# Mutating a minibinder against a Bradyrhizobium DNA ligase

The target is an ATP-dependent DNA ligase from Bradyrhizobium, or possibly one domain of it: MFEHAAKLNFEGIISKNAQAPYRSDRNEGWWKIKTVQKGKFPVIGFIKDPTGVAALYLGKREGKDLVYMGKVGTGWSRTVSSQIRKQLDTVVSPKSKLTKPIKKPKATWVEPMFFADVEYRDITSEGLLRQSSFKGLKRK

The starting binder has 76 residues in three helices: SKEEKLILKYMKKAYKMVKEFIKFMKDLDDDDLDENEFKSIFQRYFEDFFEELMKKFDYSTIRLIFKFMMLLLKNQ

Modelled complex:
């Protein structure tokens, strides 16, 4: 985890909105095949932080079951973090609604009333989203 | 000097905030965070702190404080 700290870049951190259009990392950008999966998953919990939410825990309906699908921790700004938190705070539950509960002592569990739109690369052999990114929250 | 005392005050604040962030991230680490998630969580967590630094210090001082913060994180 903390090895990712070596990759933090001061200018990128300070510039914050910097979706700078020039990301030519000379790179593989034009070699790679873009395969992005899209999904809409119920939010079953979140981790609080000072801005609102640090991460969202996602589920998937499989028949009568609600199965854990992993988390998403990227794809929203500080302002959107606060907006997500405000919405999720309306549906906090004292316990997980997952059919098989997971051990996340710091999680705040919610009724699965909100759905996250996410993009992701694939799903692991253990059934978890990989390289997910948040794209929006919608109530159902 | 006054400037040195102010810098020291904010270095102490950075130390405290980074210690809290490390503890927070250890509670979260069981979720296999990727690089983009780590960056996003860090940026959101420290945005207000960096905005405060930008009000008080020039770029070179902020860069020094940032480097200090990165050293603390890398020693985990």
């Amino acid at each position: 985890m903390f090895e990712h700290a070596a990759k933090l870049n001061f200018e990128g951190i300070i510039s914050k909105n910097a979706q700078a259009p020039y990301r030519s990392d000379r790179n593989e950008g034009w070699w790679k095949i873009k395969t992005v999966q899209k999904g809409k998953f119920p939010v079953i919990g979140f981790i609080k932080d000072p801005t609102g939410v640090a991460a969202l825990y996602l589920g998937k309906r499989e028949g009568k079951d609600l199965v854990y699908m992993g988390k998403v921790g990227t794809g929203w700004s500080r302002t959107v973090s606060s907006q997500i938190r405000k919405q999720l705070d309306t549906v906090v539950s004292p316990k997980s609604k997952l059919t098989k509960p997971i051990k996340k002592p710091k999680a705040t569990w919610v009724e699965p009333m909100f759905f996250a739109d996410v993009e992701y690369r694939d799903i692991t052999s253990e059934g978890l989203l990989r390289q997910s990114s948040f794209k929006g929250l919608k109530r159902k | 000097s006054k400037e040195e005392k102010l810098i020291l005050k904010y270095m102490k604040k950075a130390y405290k905030m980074v210690k809290e962030f490390i503890k927070f991230m250890k509670d979260l680490d069981d979720d296999d965070l990727d690089e983009n998630e780590f960056k996003s969580i860090f940026q959101r967590y420290f945005e207000d702190f960096f905005e405060e630094l930008m009000k008080k210090f020039d770029y070179s001082t902020i860069r020094l404080i940032f480097k200090f913060m990165m050293l603390l994180l890398k020693n985990q």

Nothing here is measured: all structures and binding outcomes are computed predictions.

The site has two main parts. Near the target's N terminus, Phe2, Leu8, Phe10 and Ile13 offer a hydrophobic surface. Elsewhere on the target, Ile47 and Ala54 form a smaller nonpolar patch, alongside the Gly73 to Trp76 loop and the basic residues Lys71, Arg78 and Lys106. Every mutation is made in the binder, on the running best, which is initially the starting design.

## Design 1: p.Leu33Ala and p.Tyr45Ile

The prediction is that p.Leu33Ala with p.Tyr45Ile greatly weakens binding. Binder Leu33 originally rests on target Met1, and binder Tyr45 on target Pro50. The variant cannot be placed reliably. Smaller side chains may sacrifice packing, but neither mutation can be blamed alone.

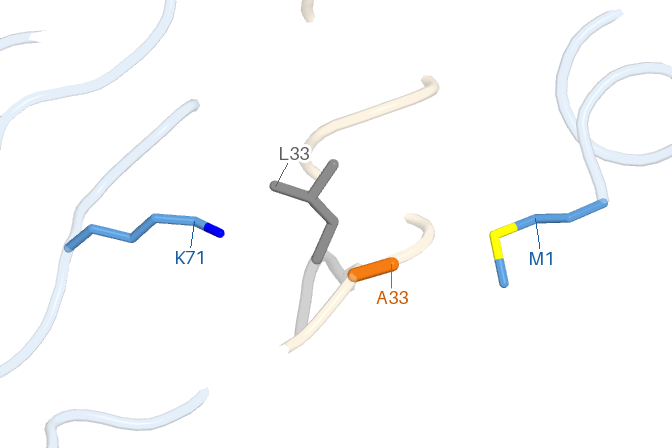
Binder p.Leu33Ala, with the old side chain gray, the new one orange, and target Met1 and Lys71 blue. These views use one predicted model apiece and draw its polar contacts as dashes; a bond that most other predictions lack is treated as absent in the text.

## Design 2: p.Asp31Thr and p.Glu47Asp

With p.Asp31Thr and p.Glu47Asp in place, the binder is expected to bind about as well as before. Binder Thr31 gains contact with target Lys106, while the shorter binder Asp47 only grazes target Arg78. A hydrogen bond to target Arg78 appears elsewhere, but others to target His4, Gly73 and Thr74 vanish. Gains and losses may cancel, and the starting design stays.

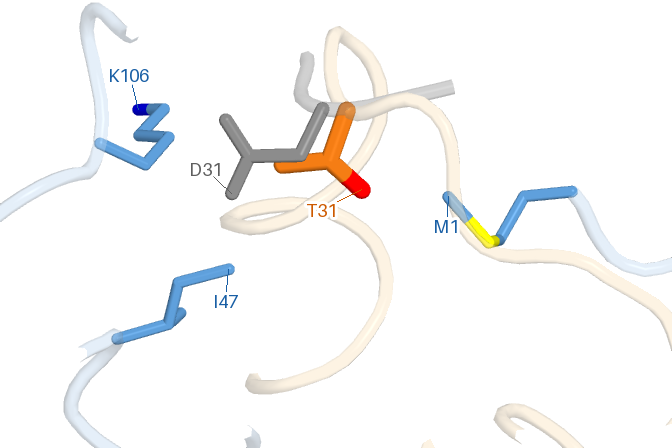
Binder p.Asp31Thr near target Met1, Ile47 and Lys106, with the old binder laid onto the new pose.

## Design 3: p.Phe24Tyr and p.Asp30Asn

Together, p.Phe24Tyr and p.Asp30Asn seem to diminish predicted affinity sharply. Binder Phe24 lies against target Ile47, Asp49 and Ala54, whereas binder Asp30 hardly reaches target Lys104. No dependable complex emerges after mutation. The tyrosine hydroxyl may suit this largely nonpolar patch poorly, though the lost charge could also matter.

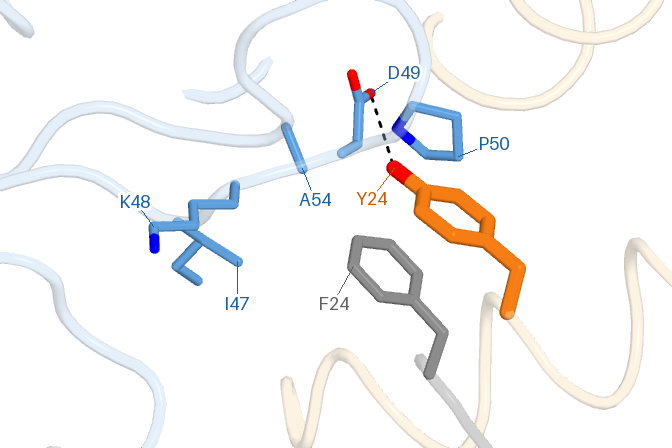
Binder p.Phe24Tyr with target Ile47, Asp49, Pro50 and Ala54.

## Design 4: p.Asp27Glu and p.Asp48Pro

The variant with p.Asp27Glu and p.Asp48Pro is modelled as an improved binder. Binder Glu27 adds a salt bridge to the existing contact with target Lys106, plausibly because its extra methylene extends the carboxylate's reach. Binder Pro48 still touches target Arg78 but gives up the salt bridge, while binder Glu47 gains one to that arginine. The two effects are not separated, and both mutations enter the running best.

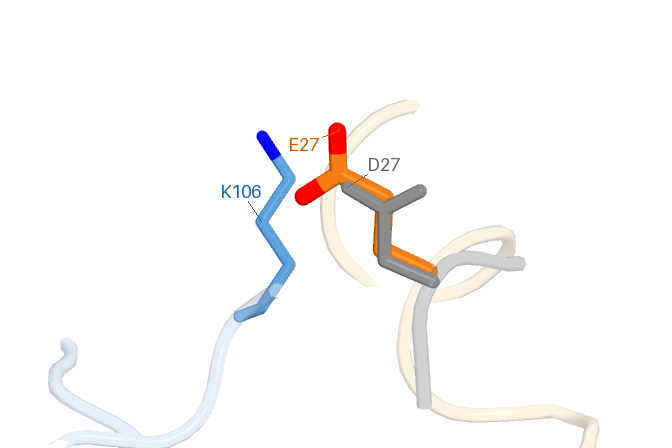
Binder p.Asp27Glu beside target Lys106.

## Design 5: p.Leu33Thr

Checked computationally, p.Leu33Thr looks like a major downgrade. The backbone of binder Leu33 hydrogen-bonds to target His4, whereas Thr33 merely brushes target Lys71. The binder shifts, gaining contacts at target Ala6 and Asn9 but losing others at target Met1, His4 and Lys7. A short, polar, beta-branched residue may reshape this binder loop.

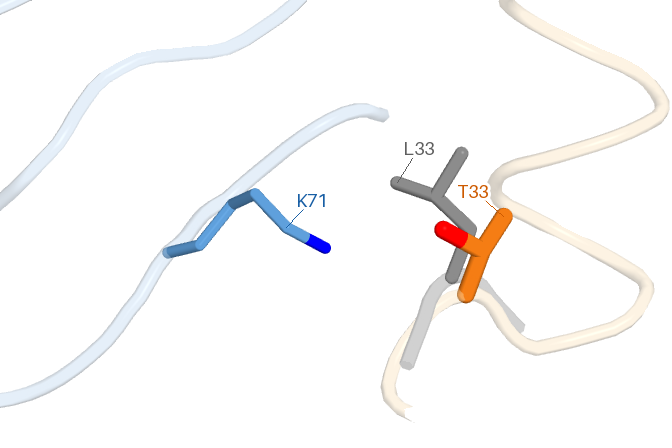
Binder p.Leu33Thr beside target Lys71.

## Design 6: p.Glu27Arg

The expectation is that p.Glu27Arg weakens binding severely. It replaces the acidic partner of target Lys106 with a positive side chain, and the binder's placement becomes uncertain. Loss of the salt bridge, compounded by charge repulsion, is the likely reason.

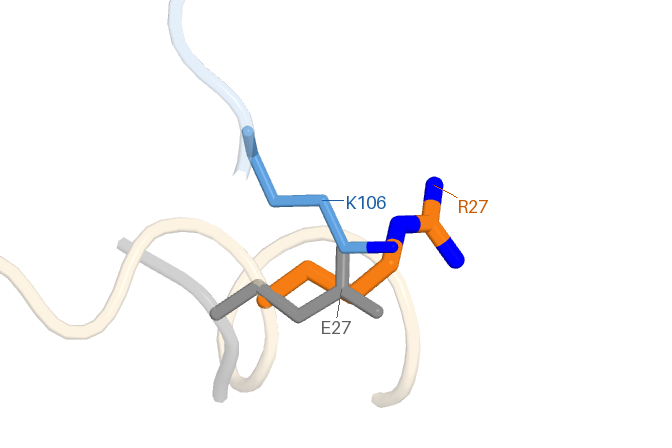
Binder p.Glu27Arg near target Lys106, with the variant laid onto the earlier design's pose.

## Design 7: p.Lys39Phe and p.Ile62Trp

With p.Lys39Phe and p.Ile62Trp, the binder is predicted to bind worse. Binder position 39 trades target Leu8 for target Ile13 and Tyr22, while binder Trp62 fails to keep isoleucine's contact with target Phe10. Binder Tyr59 and Arg63 also lose their polar links to target Glu11. The added bulk may disturb how the third helix sits.

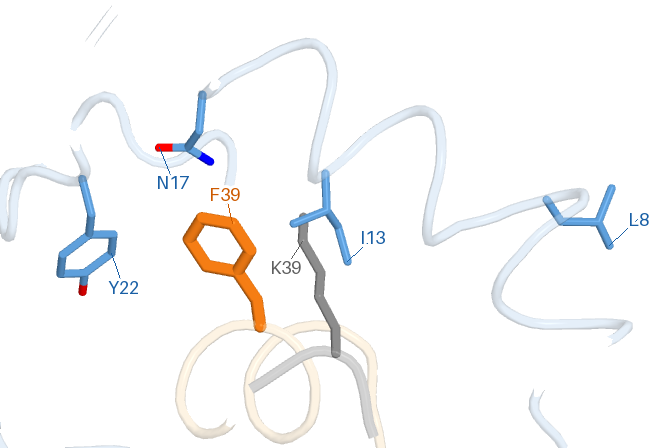
Binder p.Lys39Phe with target Leu8, Ile13, Asn17 and Tyr22.

## Design 8: p.Leu33Tyr and p.Glu51Tyr

Combining p.Leu33Tyr and p.Glu51Tyr appears to cut computed affinity steeply. In the running best, binder Leu33 makes its backbone bond to target His4, and binder Glu51 forms a salt bridge with target Arg78. Tyrosine cannot supply that charge, but with no trustworthy pose the cause stays open.

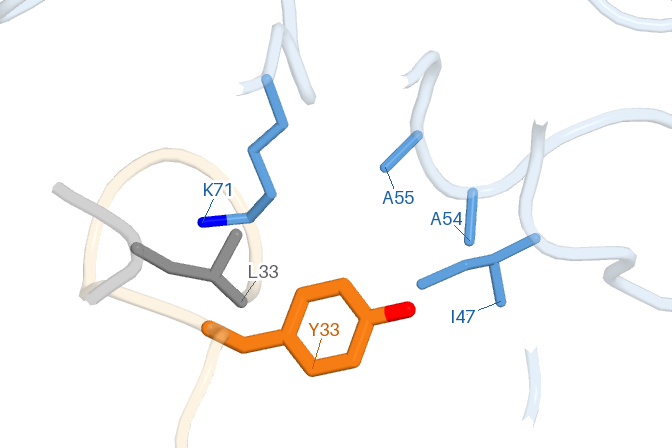
Binder p.Leu33Tyr with target Ile47, Ala54, Ala55 and Lys71.

## Design 9: p.Glu35Arg and p.Tyr45Phe

The variant carrying p.Glu35Arg and p.Tyr45Phe behaves as a badly compromised binder in the prediction. Beforehand, binder Glu35 touches target Lys7 and binder Tyr45 touches target Pro50; afterwards, no clear arrangement is found. Arginine may repel the lysine, although the missing tyrosine hydroxyl could contribute.

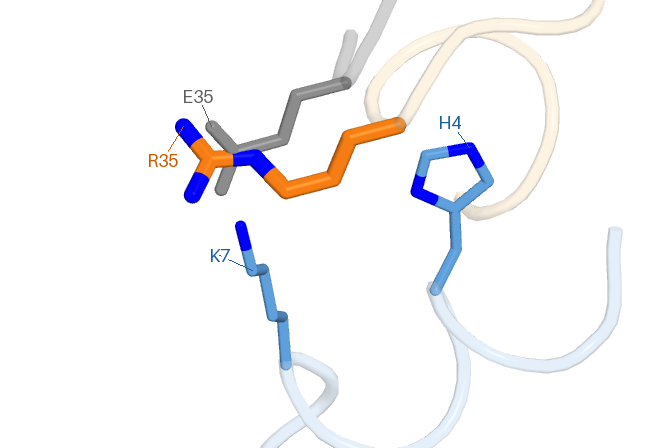
Binder p.Glu35Arg with target His4 and Lys7.

## Design 10: p.Leu33Phe and p.Ser40Asn

As modelled, p.Leu33Phe with p.Ser40Asn looks like a large downgrade. Both original residues make hydrogen bonds, binder Leu33 through its backbone to target His4 and binder Ser40 to target Thr74. The variant has no convincing bound position, perhaps because one or both larger side chains fit poorly.

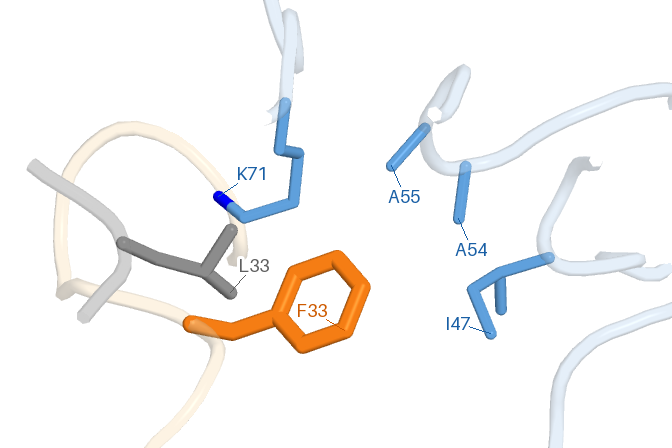
Binder p.Leu33Phe with target Ile47, Ala54, Ala55 and Lys71.

## Design 11: p.Lys39Gln and p.Met54Ala

The prediction is that p.Lys39Gln with p.Met54Ala weakens binding. Binder Gln39 keeps lysine's contact with target Leu8, but binder Ala54 loses methionine's contact with target Asn17. The cost could come from that missing packing or from removing the lysine's charge.

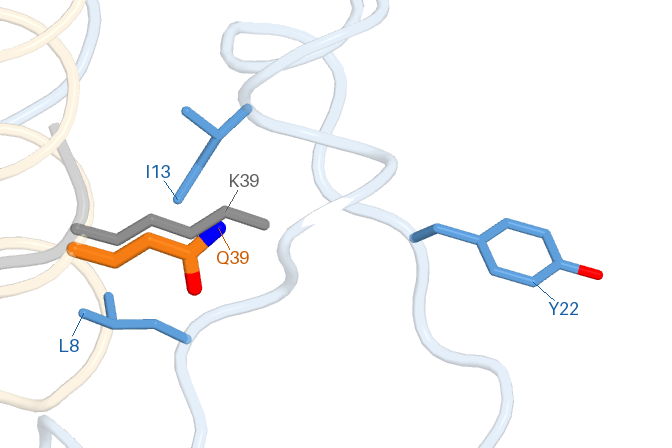
Binder p.Lys39Gln with target Leu8, Ile13 and Tyr22.

## Design 12: p.Lys39Arg and p.Ser40Asn

With p.Lys39Arg and p.Ser40Asn in place, expected binding is far worse. Binder Arg39 lets go of target Leu8. Binder Asn40 preserves the hydrogen bond to target Thr74, yet binder Glu37 loses its contact there, and binder Arg44 loses its bond to the backbone of target Trp76 while gaining one to target Arg78. Asparagine may keep serine's interaction at its neighbours' expense.

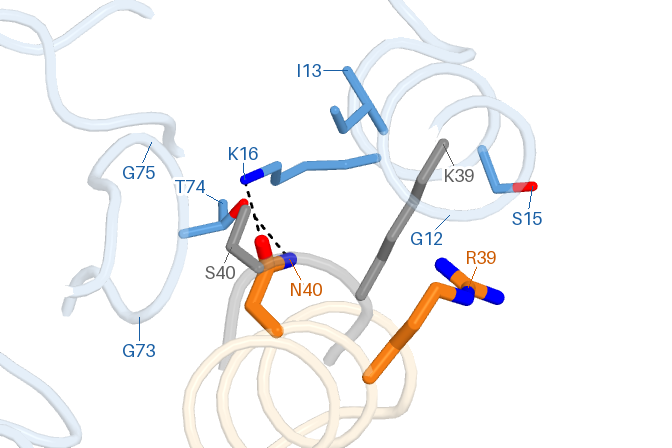
Binder p.Ser40Asn and p.Lys39Arg with target Ile13, Lys16, Gly73 and Thr74.

## Design 13: p.Phe38Lys

On its own, p.Phe38Lys seems to diminish modelled affinity greatly. The ring of binder Phe38 nestles among target Met1, His4, Ala5 and Leu8. Lysine finds no lasting contact, and the binder moves. A flexible, charged chain is probably a poor substitute for a broad nonpolar ring on this surface.

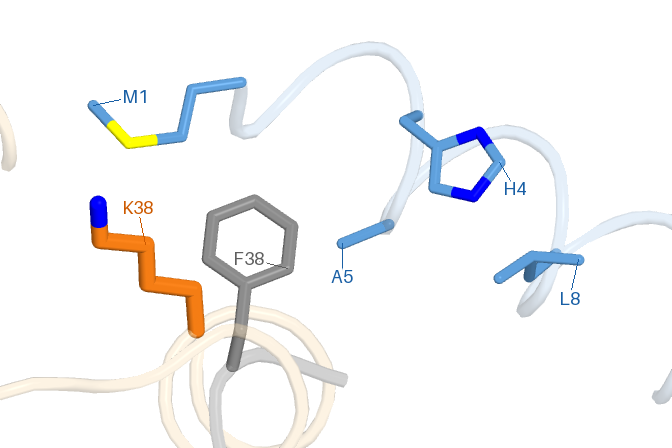
Binder p.Phe38Lys with target Met1, His4, Ala5 and Leu8.

## Design 14: p.Phe38Leu and p.Leu73Val

The variant with p.Phe38Leu and p.Leu73Val is computed to be a much poorer binder. Binder Leu38 holds none of the ring's contacts, and binder position 73 moves from target Ala5 to Glu3. The pose changes, taking binder Phe24 off target Ile47 and Ala54. Hydrophobicity alone may be insufficient at binder position 38, though the second mutation clouds that inference.

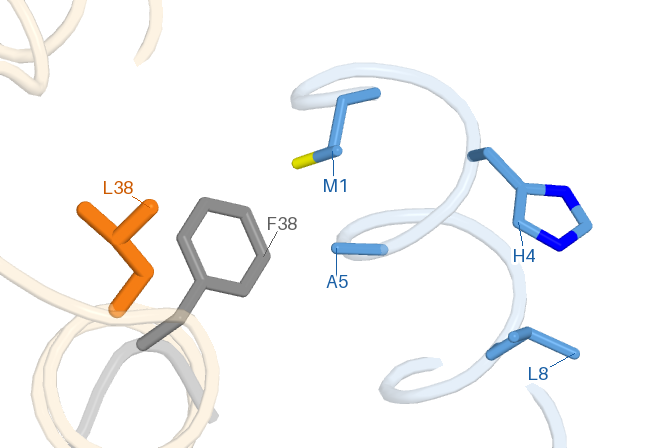
Binder p.Phe38Leu with target Met1, His4, Ala5 and Leu8.

## Design 15: p.Phe24Leu and p.Met70Lys

Checked computationally, p.Phe24Leu with p.Met70Lys looks like an upgrade. Binder Leu24 keeps target Ile47 and Ala54 but leaves Asp49, while binder position 70 switches from target Leu8 to Phe10. Binder Glu20 gains a salt bridge to target Lys106, binder Lys23 settles against that same lysine, and binder Glu27 adds a backbone hydrogen bond to target Lys104. A smaller side chain may let the first helix sit closer, but neither mutation is isolated. Both join the running best.

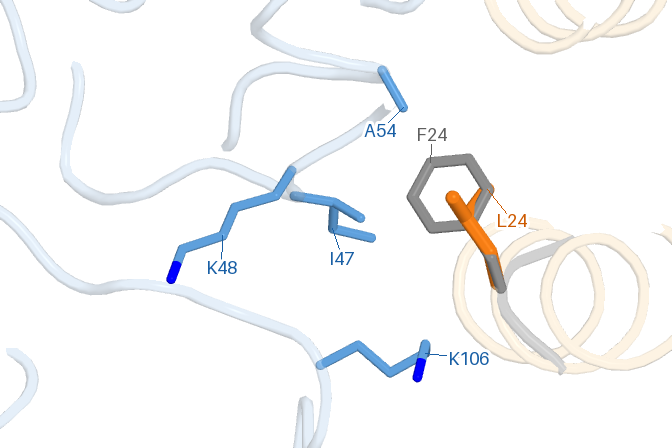
Binder p.Phe24Leu near target Ile47, Ala54 and Lys106, with the old binder laid onto the new pose.

## Design 16: p.Leu24Tyr and p.Asp34Thr

The expectation is that p.Leu24Tyr with p.Asp34Thr weakens binding drastically. Binder Leu24 covers target Ile47 and Ala54, and binder Asp34 meets target Gln131; their replacements cannot be positioned with confidence. As in design 3, tyrosine may be too large or polar here, but again it comes with another mutation.

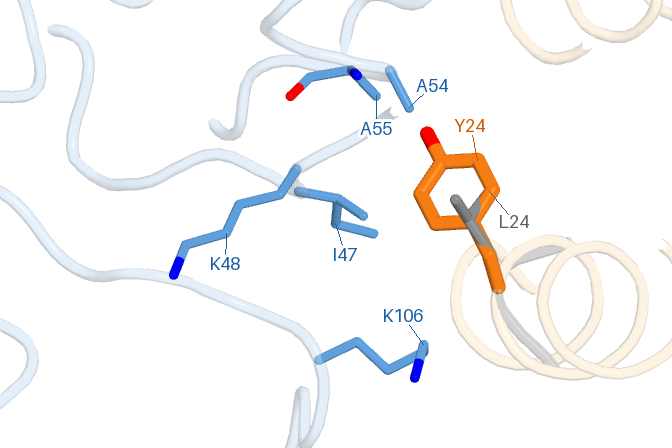
Binder p.Leu24Tyr near target Ile47, Ala54 and Lys106, with the variant laid onto the earlier design's pose.

## Design 17: p.Leu24Ile

Alone, p.Leu24Ile seems to enhance predicted affinity. Binder Ile24 retains target Ile47 but not Ala54. Elsewhere, binder Glu27 gains packing against target Tyr57, and binder Leu73 against target Phe10. Because leucine and isoleucine are isomers, the benefit probably comes from shape: branching nearer the backbone may seat the helix better. This design becomes the running best.

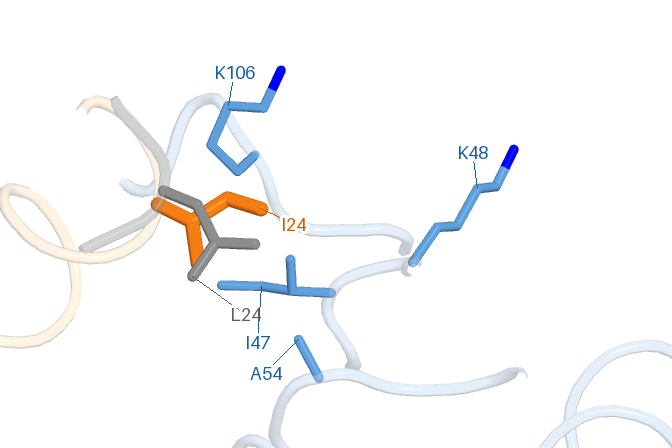
Binder p.Leu24Ile with target Ile47, Lys48, Ala54 and Lys106.

## Design 18: p.Met25Phe and p.Glu27Met

With p.Met25Phe and p.Glu27Met, the binder is predicted to bind far worse. Binder Met25 leans on target Phe2, while binder Glu27 hydrogen-bonds to target Tyr57, Lys104 and Lys106, partly through backbone atoms. The variant yields no reliable complex. Methionine cannot reproduce a carboxylate's hydrogen bonds, which may explain the loss, though the new ring could also interfere.

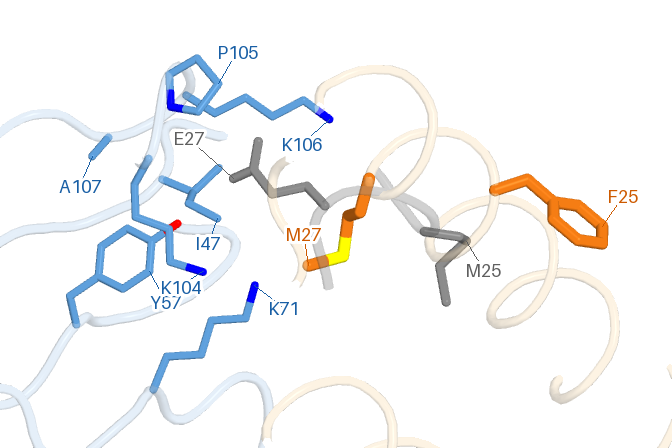
Binder p.Glu27Met and p.Met25Phe with target Ile47, Tyr57, Lys104 and Lys106.

## Design 19: p.Lys39Tyr and p.Tyr59Ser

The variant with p.Lys39Tyr and p.Tyr59Ser is modelled as roughly equivalent to the running best. Binder Tyr39 reaches target Ile13, where the lysine has no stable partner, and binder Ser59 gives up only a marginal contact with target Glu11. Losses at target Tyr57, Lys104 and Lys7 may offset the new packing. Neither mutation is kept.

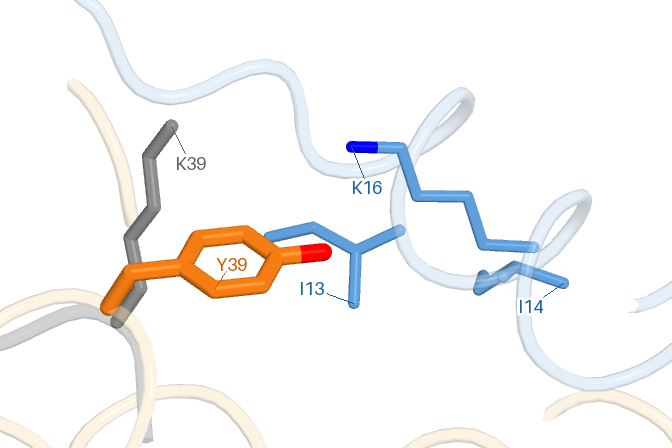
Binder p.Lys39Tyr with target Ile13, Ile14 and Lys16.

## The resulting binder

The overall best is design 17: SKEEKLILKYMKKAYKMVKEFIKIMKELDDDDLDENEFKSIFQRYFEPFFEELMKKFDYSTIRLIFKFMKLLLKNQ

It differs from the start by p.Phe24Ile, p.Asp27Glu, p.Asp48Pro and p.Met70Lys. It is predicted to bind far better than the starting design, and its interface is modelled with confidence.

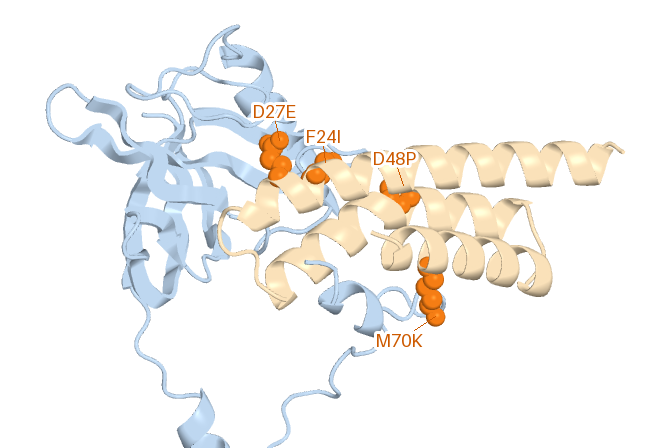
The final complex, with the target pale blue, the binder pale orange and side chains that differ from the start as orange spheres.

## What this target wants

On the binder's first helix, the predictions favor an aliphatic side chain at position 24 against target Ile47, with isoleucine preferred to leucine. They favor glutamate at binder position 27, facing target Tyr57, Lys104 and Lys106. Acidic residues suit the target's other positive charges too: in the final model, binder Glu35 pairs with target Lys7, binder Glu37 with target Lys71, and binder Glu47 and Glu51 with target Arg78.

At the target's N terminus, the predictions favor keeping binder Phe38 against target His4, Ala5 and Leu8. Binder Met25 covers target Phe2, and binder Phe42, Phe50 and Phe66 gather around target Phe10. Binder Leu33, finally resting on target Lys71, is also best retained, since every design replacing it fares far worse. The target's Gly73 to Trp76 loop takes hydrogen bonds from the small binder Ser40 and from binder Arg44, though the arginine is never tested. Binder Pro48 and Lys70 belong to favorable pairs, but their individual value is unknown.

The predictions argue most directly against positive charge at binder positions 27 and 38 and against threonine at 33. With less certainty, because the mutations come in pairs, they discourage tyrosine at binder position 24, asparagine at 40 and replacement of Tyr45. No design that changes binder Lys39 improves predicted binding, even when it gains a contact, so a new interaction is best judged together with what happens across the rest of the interface.